Engineer: Let's begin with the surface of the target that the binder covers. The target is an EthD family reductase from Acetobacteraceae, and the binder is a nanobody. Here are the starting sequences, numbered sequentially along each chain, so the nanobody numbers follow no antibody scheme.
Target: MFVVSVMYPTEDDTAFDFDYYMKTHIPMVQSLWTAFGVRDIRVLRGTGAPGGGQPAYLAIAHLTFPSASDFEKAVAQHGQEVMGDIPKFTNIKPLLQFSELLT
Starting binder: EVQLVESGGGLVQPGGSLRLSCAASGFTISKYDMAWFRQAPGKEREFVAESWFGGTTRYGASVVGRFTMSRDDSKNTVYLQMNSLRAEDTAVYYCAAGPAFSSRGEYDYWGQGTLVTVSS

Co-folded model of the target and the binder:
Amino acid sequence: MFVVSVMYPTEDDTAFDFDYYMKTHIPMVQSLWTAFGVRDIRVLRGTGAPGGGQPAYLAIAHLTFPSASDFEKAVAQHGQEVMGDIPKFTNIKPLLQFSELLT
Amino acid sequence: EVQLVESGGGLVQPGGSLRLSCAASGFTISKYDMAWFRQAPGKEREFVAESWFGGTTRYGASVVGRFTMSRDDSKNTVYLQMNSLRAEDTAVYYCAAGPAFSSRGEYDYWGQGTLVTVSS
Repeated sequence: MFVVSVMYPTEDDTAFDFDYYMKTHIPMVQSLWTAFGVRDIRVLRGTGAPGGGQPAYLAIAHLTFPSASDFEKAVAQHGQEVMGDIPKFTNIKPLLQFSELLT
Repeated sequence: EVQLVESGGGLVQPGGSLRLSCAASGFTISKYDMAWFRQAPGKEREFVAESWFGGTTRYGASVVGRFTMSRDDSKNTVYLQMNSLRAEDTAVYYCAAGPAFSSRGEYDYWGQGTLVTVSS
């Protein structure tokens, strides 16, 4: 399985609207990308780091796809809608990482 | 071969305007995050503006309200409209591009820069 990790770094003068994210953005992503096999969307709220202090990331989402090709098709079809919604909940630019699920 | 070529720099008086262009070749900007940075002599490179895949535009605090970034996908070009220029805007301006899904948040491609001088 192919995993897309979407990570929102902790930055000065930034905000993240978790209510909108959980109630509007994530459901929109799930609705738009179900046809491309997205599953197991897991959202993490950052709470800290070792030794105290702020977490490296305010939020992380993991999206599982059957393959990289399915993710590429999902982005080609609806990527502008998904990415264009980001300003509705944050001014943080996300970082993306692709991974293979090993478990 | 990927290239970014900036143009439109020059000498301008305070309060004046300039429009910078960045022509891209070797890739299609519509699938990329595009940005402008600047570097004054003896200073660190400063973020100016960014246009994400999906249409979002962000600006550095020192230029917000005065500069406008845009892109024209049909010409594979991004622009920086600079208004109300000040002496502190004097710098070499760089165009940058990175894949929209970069895991490191870095720009892979950089132009050579175009000099903007604001002086009376």
What does that surface look like?

Analyst: It is a mixed patch. Helical residues Val75, Gln80, Met83, Gly84, Ile86 and Pro87 give it a largely greasy side. Next to them runs a loop, Asn91 to Pro94, where Lys93 brings a positive charge, and Glu11 on another loop brings a negative one. Strand residues Leu95 and Leu96 complete it. All of this is computed: the structures and the outcomes come from a prediction model, and nobody has measured binding. The model finds no placement of the starting design that it trusts.

Engineer: The first candidate is Arg104Thr, in CDR3. Does the binder bind the target better with this replacement?

Analyst: No, predicted binding is about the same, so the starting design remains the running best. Thr104 only grazes the target's Leu95. With no trusted placement for Arg104 to compare against, the contacts cannot say what the lost positive charge meant.

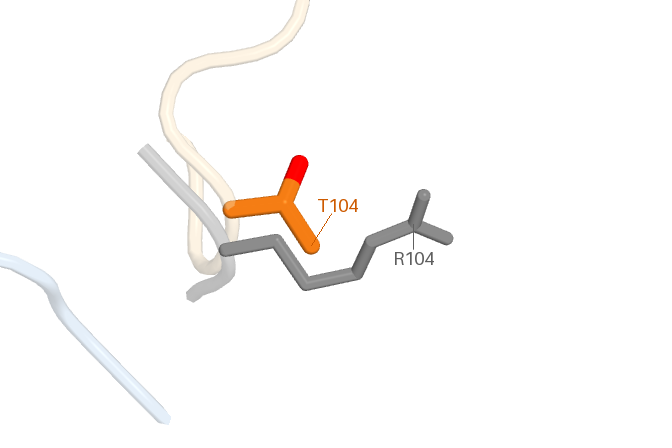
Close-up of Arg104Thr, with the old side chain gray, the new one orange and target residues blue; no target residue is close enough to be drawn. Here and below, any dashes link polar atoms that lie close in one sampled model; some don't hold up in repeat predictions, and the text doesn't count them.

Engineer: Next, a pair in CDR2: Trp52Phe with Thr56Ile. Rank it against the running best: which binds the target more strongly?

Analyst: The reference is predicted to bind more strongly, and it stays. Neither version settles into a reliable placement, so there are no contacts to explain the drop. Both replacements arrive together, so neither can be blamed alone.

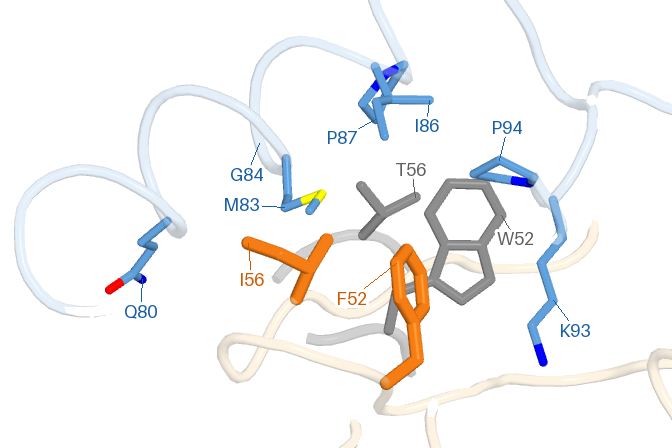
Close-up of Trp52Phe and Thr56Ile, with target residues including Met83, Pro87 and Lys93.

Engineer: Now Thr56Val alone, on the same starting design. After this replacement, is binding to the target going down?

Analyst: No, the prediction stays level, and the replacement is not carried forward. Val56 is modelled resting against the target's Pro87, a sensible greasy pairing. That contact alone does not lift the ranking.

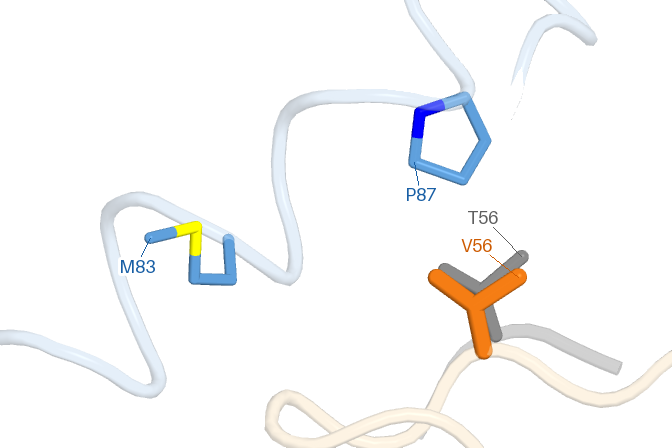
Close-up of Thr56Val, with target residues Met83 and Pro87.

Engineer: Another CDR2 pair: Trp52Tyr with Gly55Val. Does the binder bind better with these?

Analyst: Yes, far better by prediction, and this becomes the running best. Tyr52 now lies against the target's Lys93, while Val55 fills in against Gln80 and Met83 on the helix. Gly55 has no side chain to offer there, so the added greasy surface probably helps. The two changes come together, though, so the credit is shared.

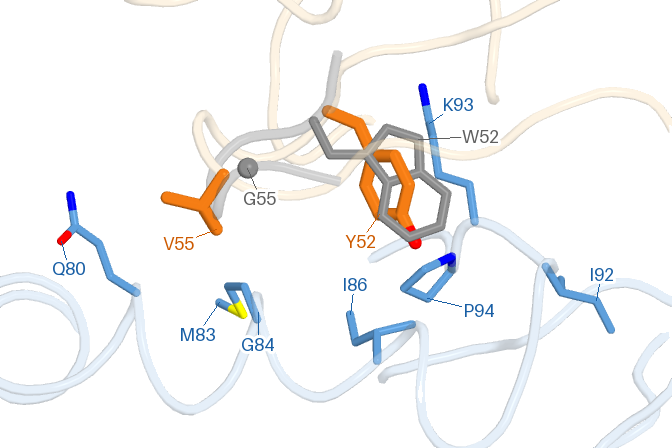
Close-up of Trp52Tyr and Gly55Val, with target residues including Gln80, Met83, Lys93 and Pro94.

Engineer: On that new running best, Gly98Thr, early in CDR3. Which ranks higher?

Analyst: The running best is expected to bind more strongly, so Gly98 stays. Glycine makes no steady contact with the target, and Thr98 gains only a glancing touch on Lys93. Meanwhile, the hydrogen bond from the backbone of the binder's Tyr59 to the target's Asn91 disappears. Perhaps the added bulk shifts the binder slightly, at the expense of that bond.

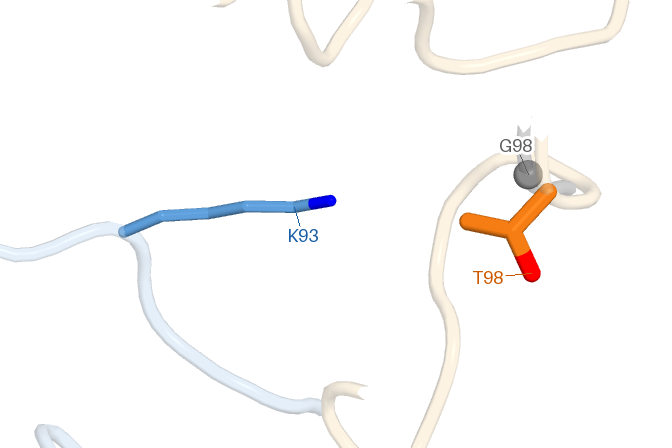
Close-up of Gly98Thr, with target residue Lys93.

Engineer: Tyr59Ser, at the end of CDR2. Does binding go down after it?

Analyst: Yes, the prediction falls a long way, and Tyr59 is kept. The backbone bond to Asn91 is lost, and so is the backbone pairing of the binder's Ser102 and Ser103 with the target's Leu96. Since Tyr59 bonds through its backbone, its side chain may matter indirectly, as bulk that supports the loop. Serine is too small to replace it.

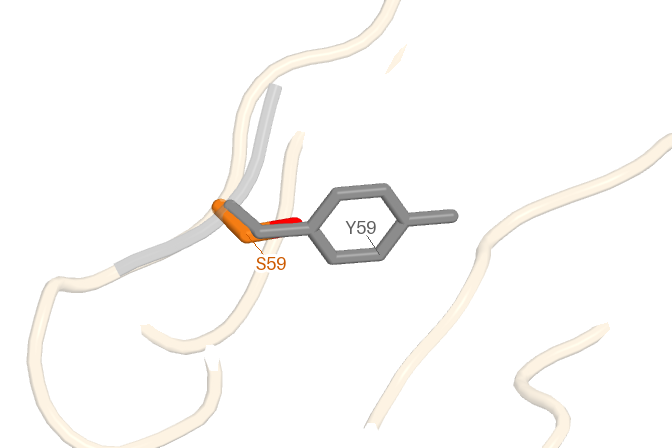
Close-up of Tyr59Ser; no target residue is close enough to be drawn.

Engineer: Gly105Pro, late in CDR3. Is the binder better with it?

Analyst: Yes, it is predicted to be better, and proline is carried forward. The contacts don't show why: both residues just skim Leu95. Proline is more rigid than glycine, so a steadier loop is one possible reason.

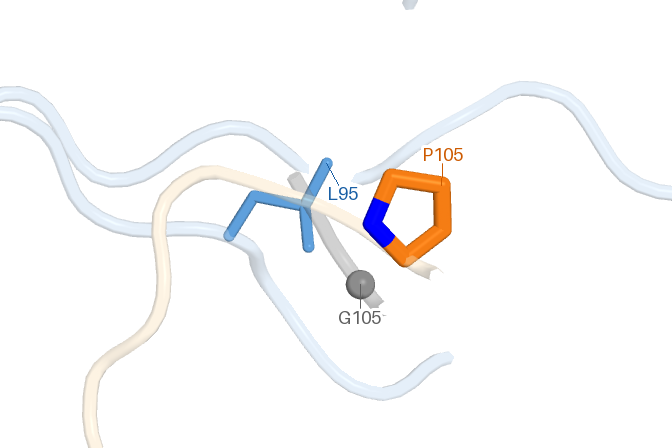
Close-up of Gly105Pro, with target residue Leu95.

Engineer: Now Tyr52Trp, which puts the original tryptophan back in the improved design. How does it rank against the running best?

Analyst: The running best is predicted to be far stronger, and Tyr52 stays. Trp52 spreads over the target's Ile86, Ile92, Lys93 and Pro94, and the binder's Phe101 gains contact with Val75. But Glu50 and Arg58 both leave Lys93, and Thr56 loses its side-chain hydrogen bond to the backbone of Met83. The larger ring probably crowds out its neighbours.

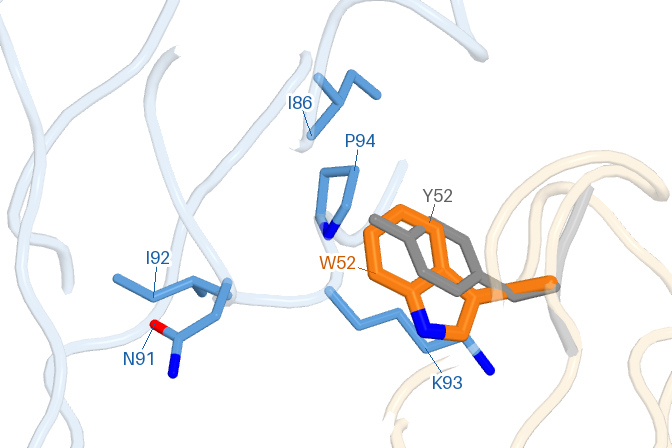
Close-up of Tyr52Trp, with target residues Ile86, Asn91, Ile92, Lys93 and Pro94.

Engineer: Three replacements together: Thr56Val in CDR2, with Ala100Met and Arg104Thr in CDR3. Does predicted binding go down?

Analyst: No, it goes up instead, and all three are carried forward as the new running best. Val56 gives up threonine's hydrogen bond to Met83 but keeps its place against Pro87. Met100, like Ala100, has no steady contact with the target, and Thr104 skims Leu95 just as Arg104 does. Elsewhere, Tyr52 reaches Pro94 and Phe101 reaches Val75. That extra greasy contact may explain the gain, but nothing here separates the three changes.

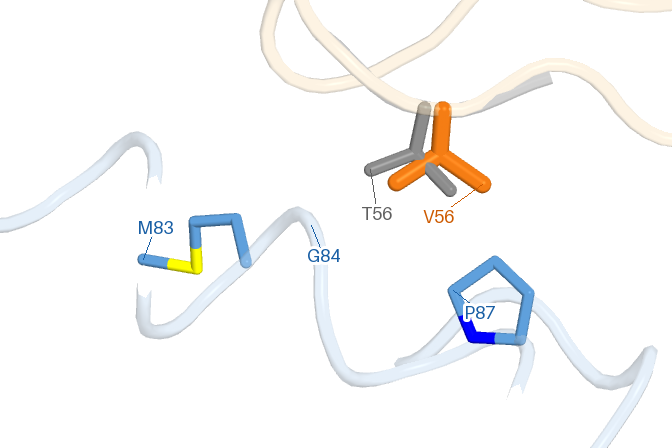
Close-up of Thr56Val from this candidate, with target residues Met83, Gly84 and Pro87.

Engineer: Tyr52Trp again, this time with Val56 beside it. Does the binder do better now?

Analyst: No, it is again predicted to be far worse, and Tyr52 stays. Trp52 covers Ile86, Asn91, Ile92 and Lys93, and Val56 picks up Gly84. In exchange, Glu50 loses its salt bridge with Lys93, and Arg58 loses both its salt bridge with Glu11 and its packing on Lys93. Crowding is again the likely reason: the wider ring appears to cost more than it covers.

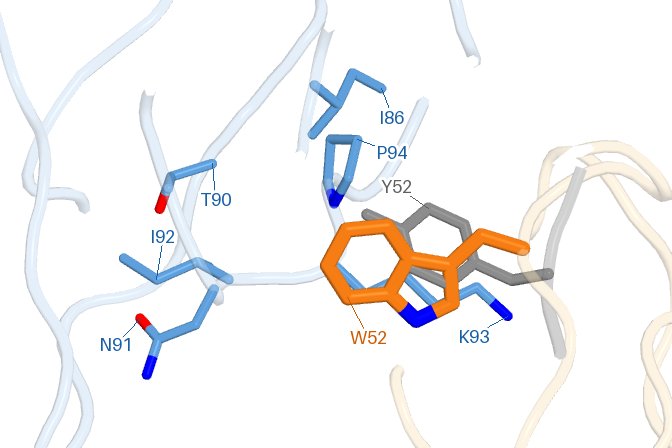
Close-up of Tyr52Trp in the newer background, with target residues including Ile86, Asn91, Lys93 and Pro94.

Engineer: A CDR2 pair: Phe53Met with Arg58Asn. Which ranks higher?

Analyst: The running best, by a wide margin in the prediction, so both original residues stay. Phe53 sits among the target's Met83, Ile86 and Pro94, and Arg58 bridges to Glu11 while packing on Asn91 and Lys93. With both replaced, the model no longer trusts any placement. Asparagine carries no charge to pair with Glu11, a likely part of the loss, but this pair cannot show how much is due to methionine.

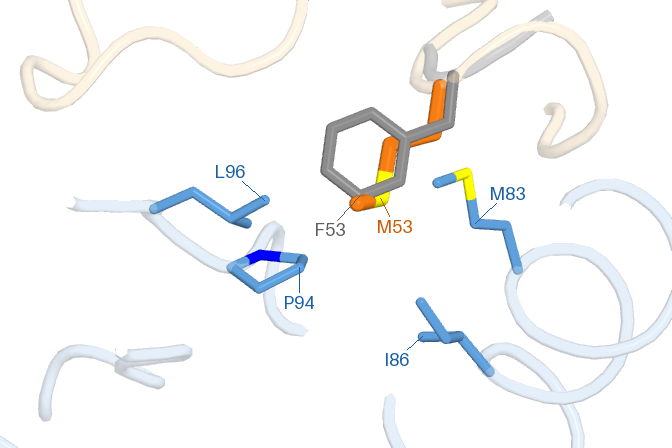
Close-up of Phe53Met from this candidate, with target residues Met83, Ile86, Pro94 and Leu96.

Engineer: Val56Tyr, in CDR2. Is binding going down after that?

Analyst: Yes, the prediction is worse, and Val56 remains. Tyr56 touches more of the helix, adding Met83 and Ile86 to Pro87. But Phe53 gives up Ile86 and Pro94 for Val75 and Gly79, and Arg58 loses its salt bridge with Glu11. Tyrosine's size seems to push the neighbours out of place.

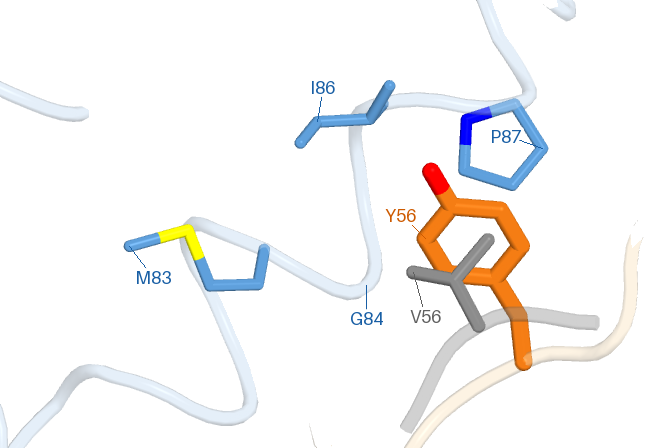
Close-up of Val56Tyr, with target residues Met83, Gly84, Ile86 and Pro87.

Engineer: Arg58Gly, alone. Does the binder bind better with it?

Analyst: No, far worse by prediction, so Arg58 stays. Glycine offers neither the charge that pairs with Glu11 nor the long side chain that lies on Asn91 and Lys93. Without them, the model loses its confident placement altogether.

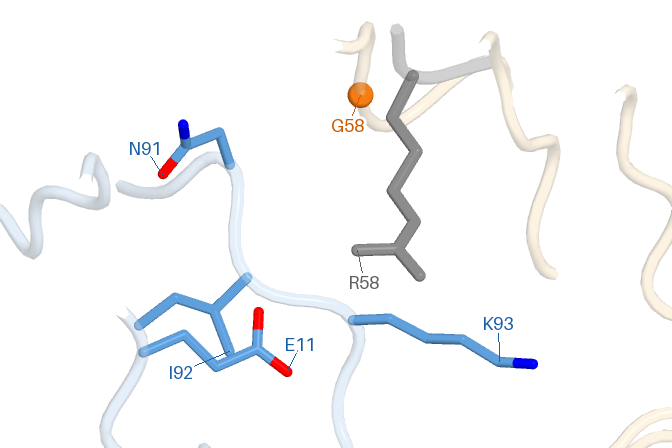
Close-up of Arg58Gly, with target residues Glu11, Asn91, Ile92 and Lys93.

Engineer: Three at once: Val55Leu in CDR2, with Ser103Leu and Thr104Tyr in CDR3. How does this candidate rank?

Analyst: The running best is predicted to be far stronger, and none of the three is kept. Leu55 still packs on Gln80 and Met83, and Tyr104 only skims Leu95, as Thr104 does. The visible losses are in CDR3: residue 103 no longer pairs backbone to backbone with Leu96, its new side chain lies on Gln97, and Phe101 leaves Val75. Those losses may account for the drop, though the replacements are not tested apart.

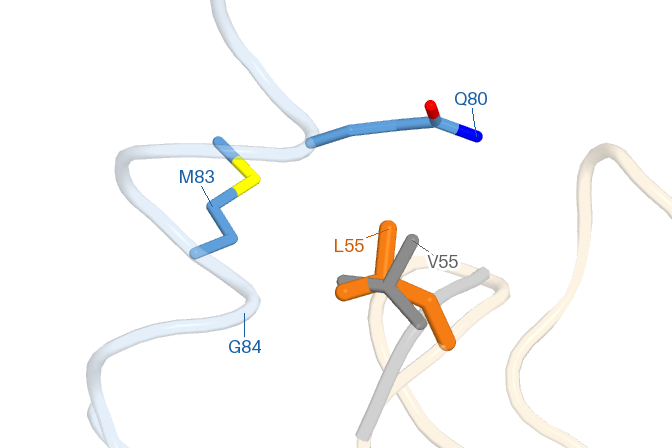
Close-up of Val55Leu from this candidate, with target residues Gln80, Met83 and Gly84.

Engineer: Arg58Asp, which reverses the charge. Does predicted binding go down?

Analyst: Yes, it is worse, and Arg58 stays. Asp58 cannot form a salt bridge with the like-charged Glu11, and it merely grazes Asn91. Glu50's salt bridge with Lys93 and Tyr59's backbone bond to Asn91 go too. Losing arginine's charge and reach is the simplest explanation.

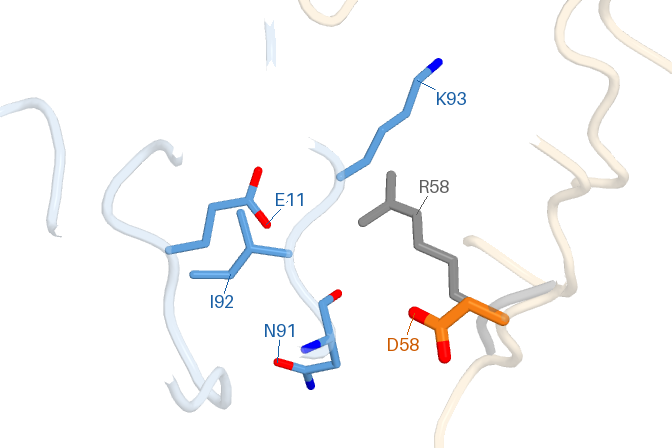
Close-up of Arg58Asp, with target residues Glu11, Asn91, Ile92 and Lys93.

Engineer: Tyr59Val in CDR2, together with Ser102Arg in CDR3. Is the binder better with this pair?

Analyst: No, it is predicted to be worse, and the running best stands. Arg102 keeps the backbone pairing with Leu96, but Val59 loses the backbone bond to Asn91, and Arg58 no longer packs on Lys93. Valine may support the loop less well than tyrosine, although the pair leaves the cause open.

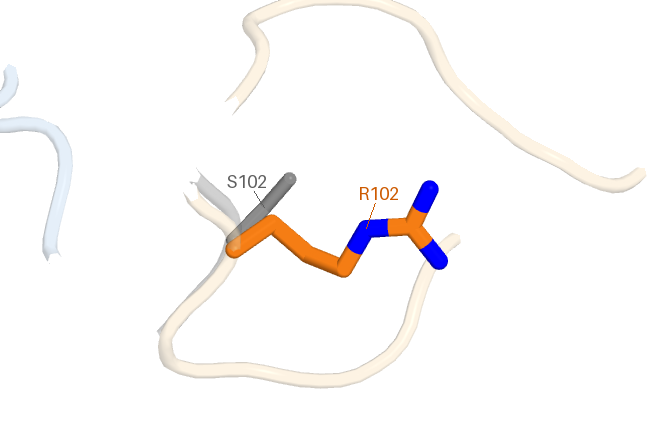
Close-up of Ser102Arg from this candidate; no target residue is close enough to be drawn.

Engineer: So which design finishes on top?

Analyst: The one carrying Trp52Tyr, Gly55Val, Thr56Val, Ala100Met, Arg104Thr and Gly105Pro. It is predicted to be far better than the starting design, with a confident modelled interface.
Final binder: EVQLVESGGGLVQPGGSLRLSCAASGFTISKYDMAWFRQAPGKEREFVAESYFGVVTRYGASVVGRFTMSRDDSKNTVYLQMNSLRAEDTAVYYCAAGPMFSSTPEYDYWGQGTLVTVSS

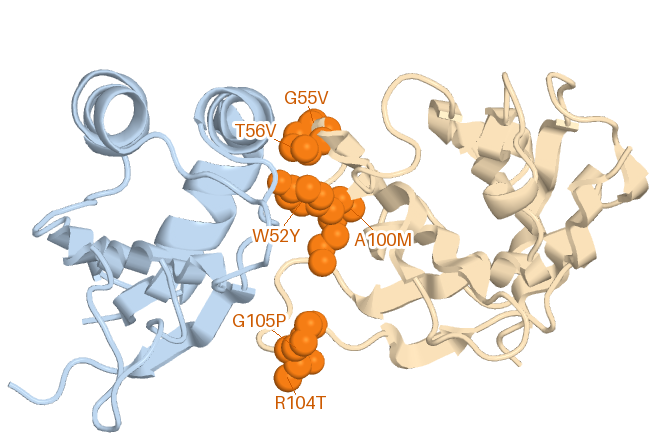
The whole final complex, with the target pale blue, the binder pale orange and the side chains that differ from the start as orange spheres.

Engineer: What does this target want from a binder?

Analyst: The predictions favor a CDR2 that handles both charge and grease. Position 58 wants arginine, long and positive, to reach Glu11 and lie along Asn91 and Lys93; glycine and aspartate each fail there alone. Acids at Asp33 and Glu50 answer Lys93, though neither is varied here.

Position 52 favors tyrosine over tryptophan, which ranks far lower both times it returns. At 55, valine suits Gln80 and Met83, but it arrives with Tyr52, and leucine is tried only in a mixed candidate. At 56, a compact residue such as valine fits against Pro87, while tyrosine disturbs its neighbours. Phe53 fills the space among Met83, Ile86 and Pro94; methionine's part in the failed pair remains unclear.

Keep Tyr59, whose backbone bonds to Asn91: serine alone is far worse. In CDR3, keep Gly98, favor Pro105, and protect the backbone pairing of residues 102 and 103 with Leu96. Phe101 supplies grease for Val75, Met83 and Leu96, though it is never varied.

Above all, avoid judging a replacement by its own contacts. Larger side chains at 52 and 56 touch plenty of the target, yet they rank lower as neighbouring contacts are lost.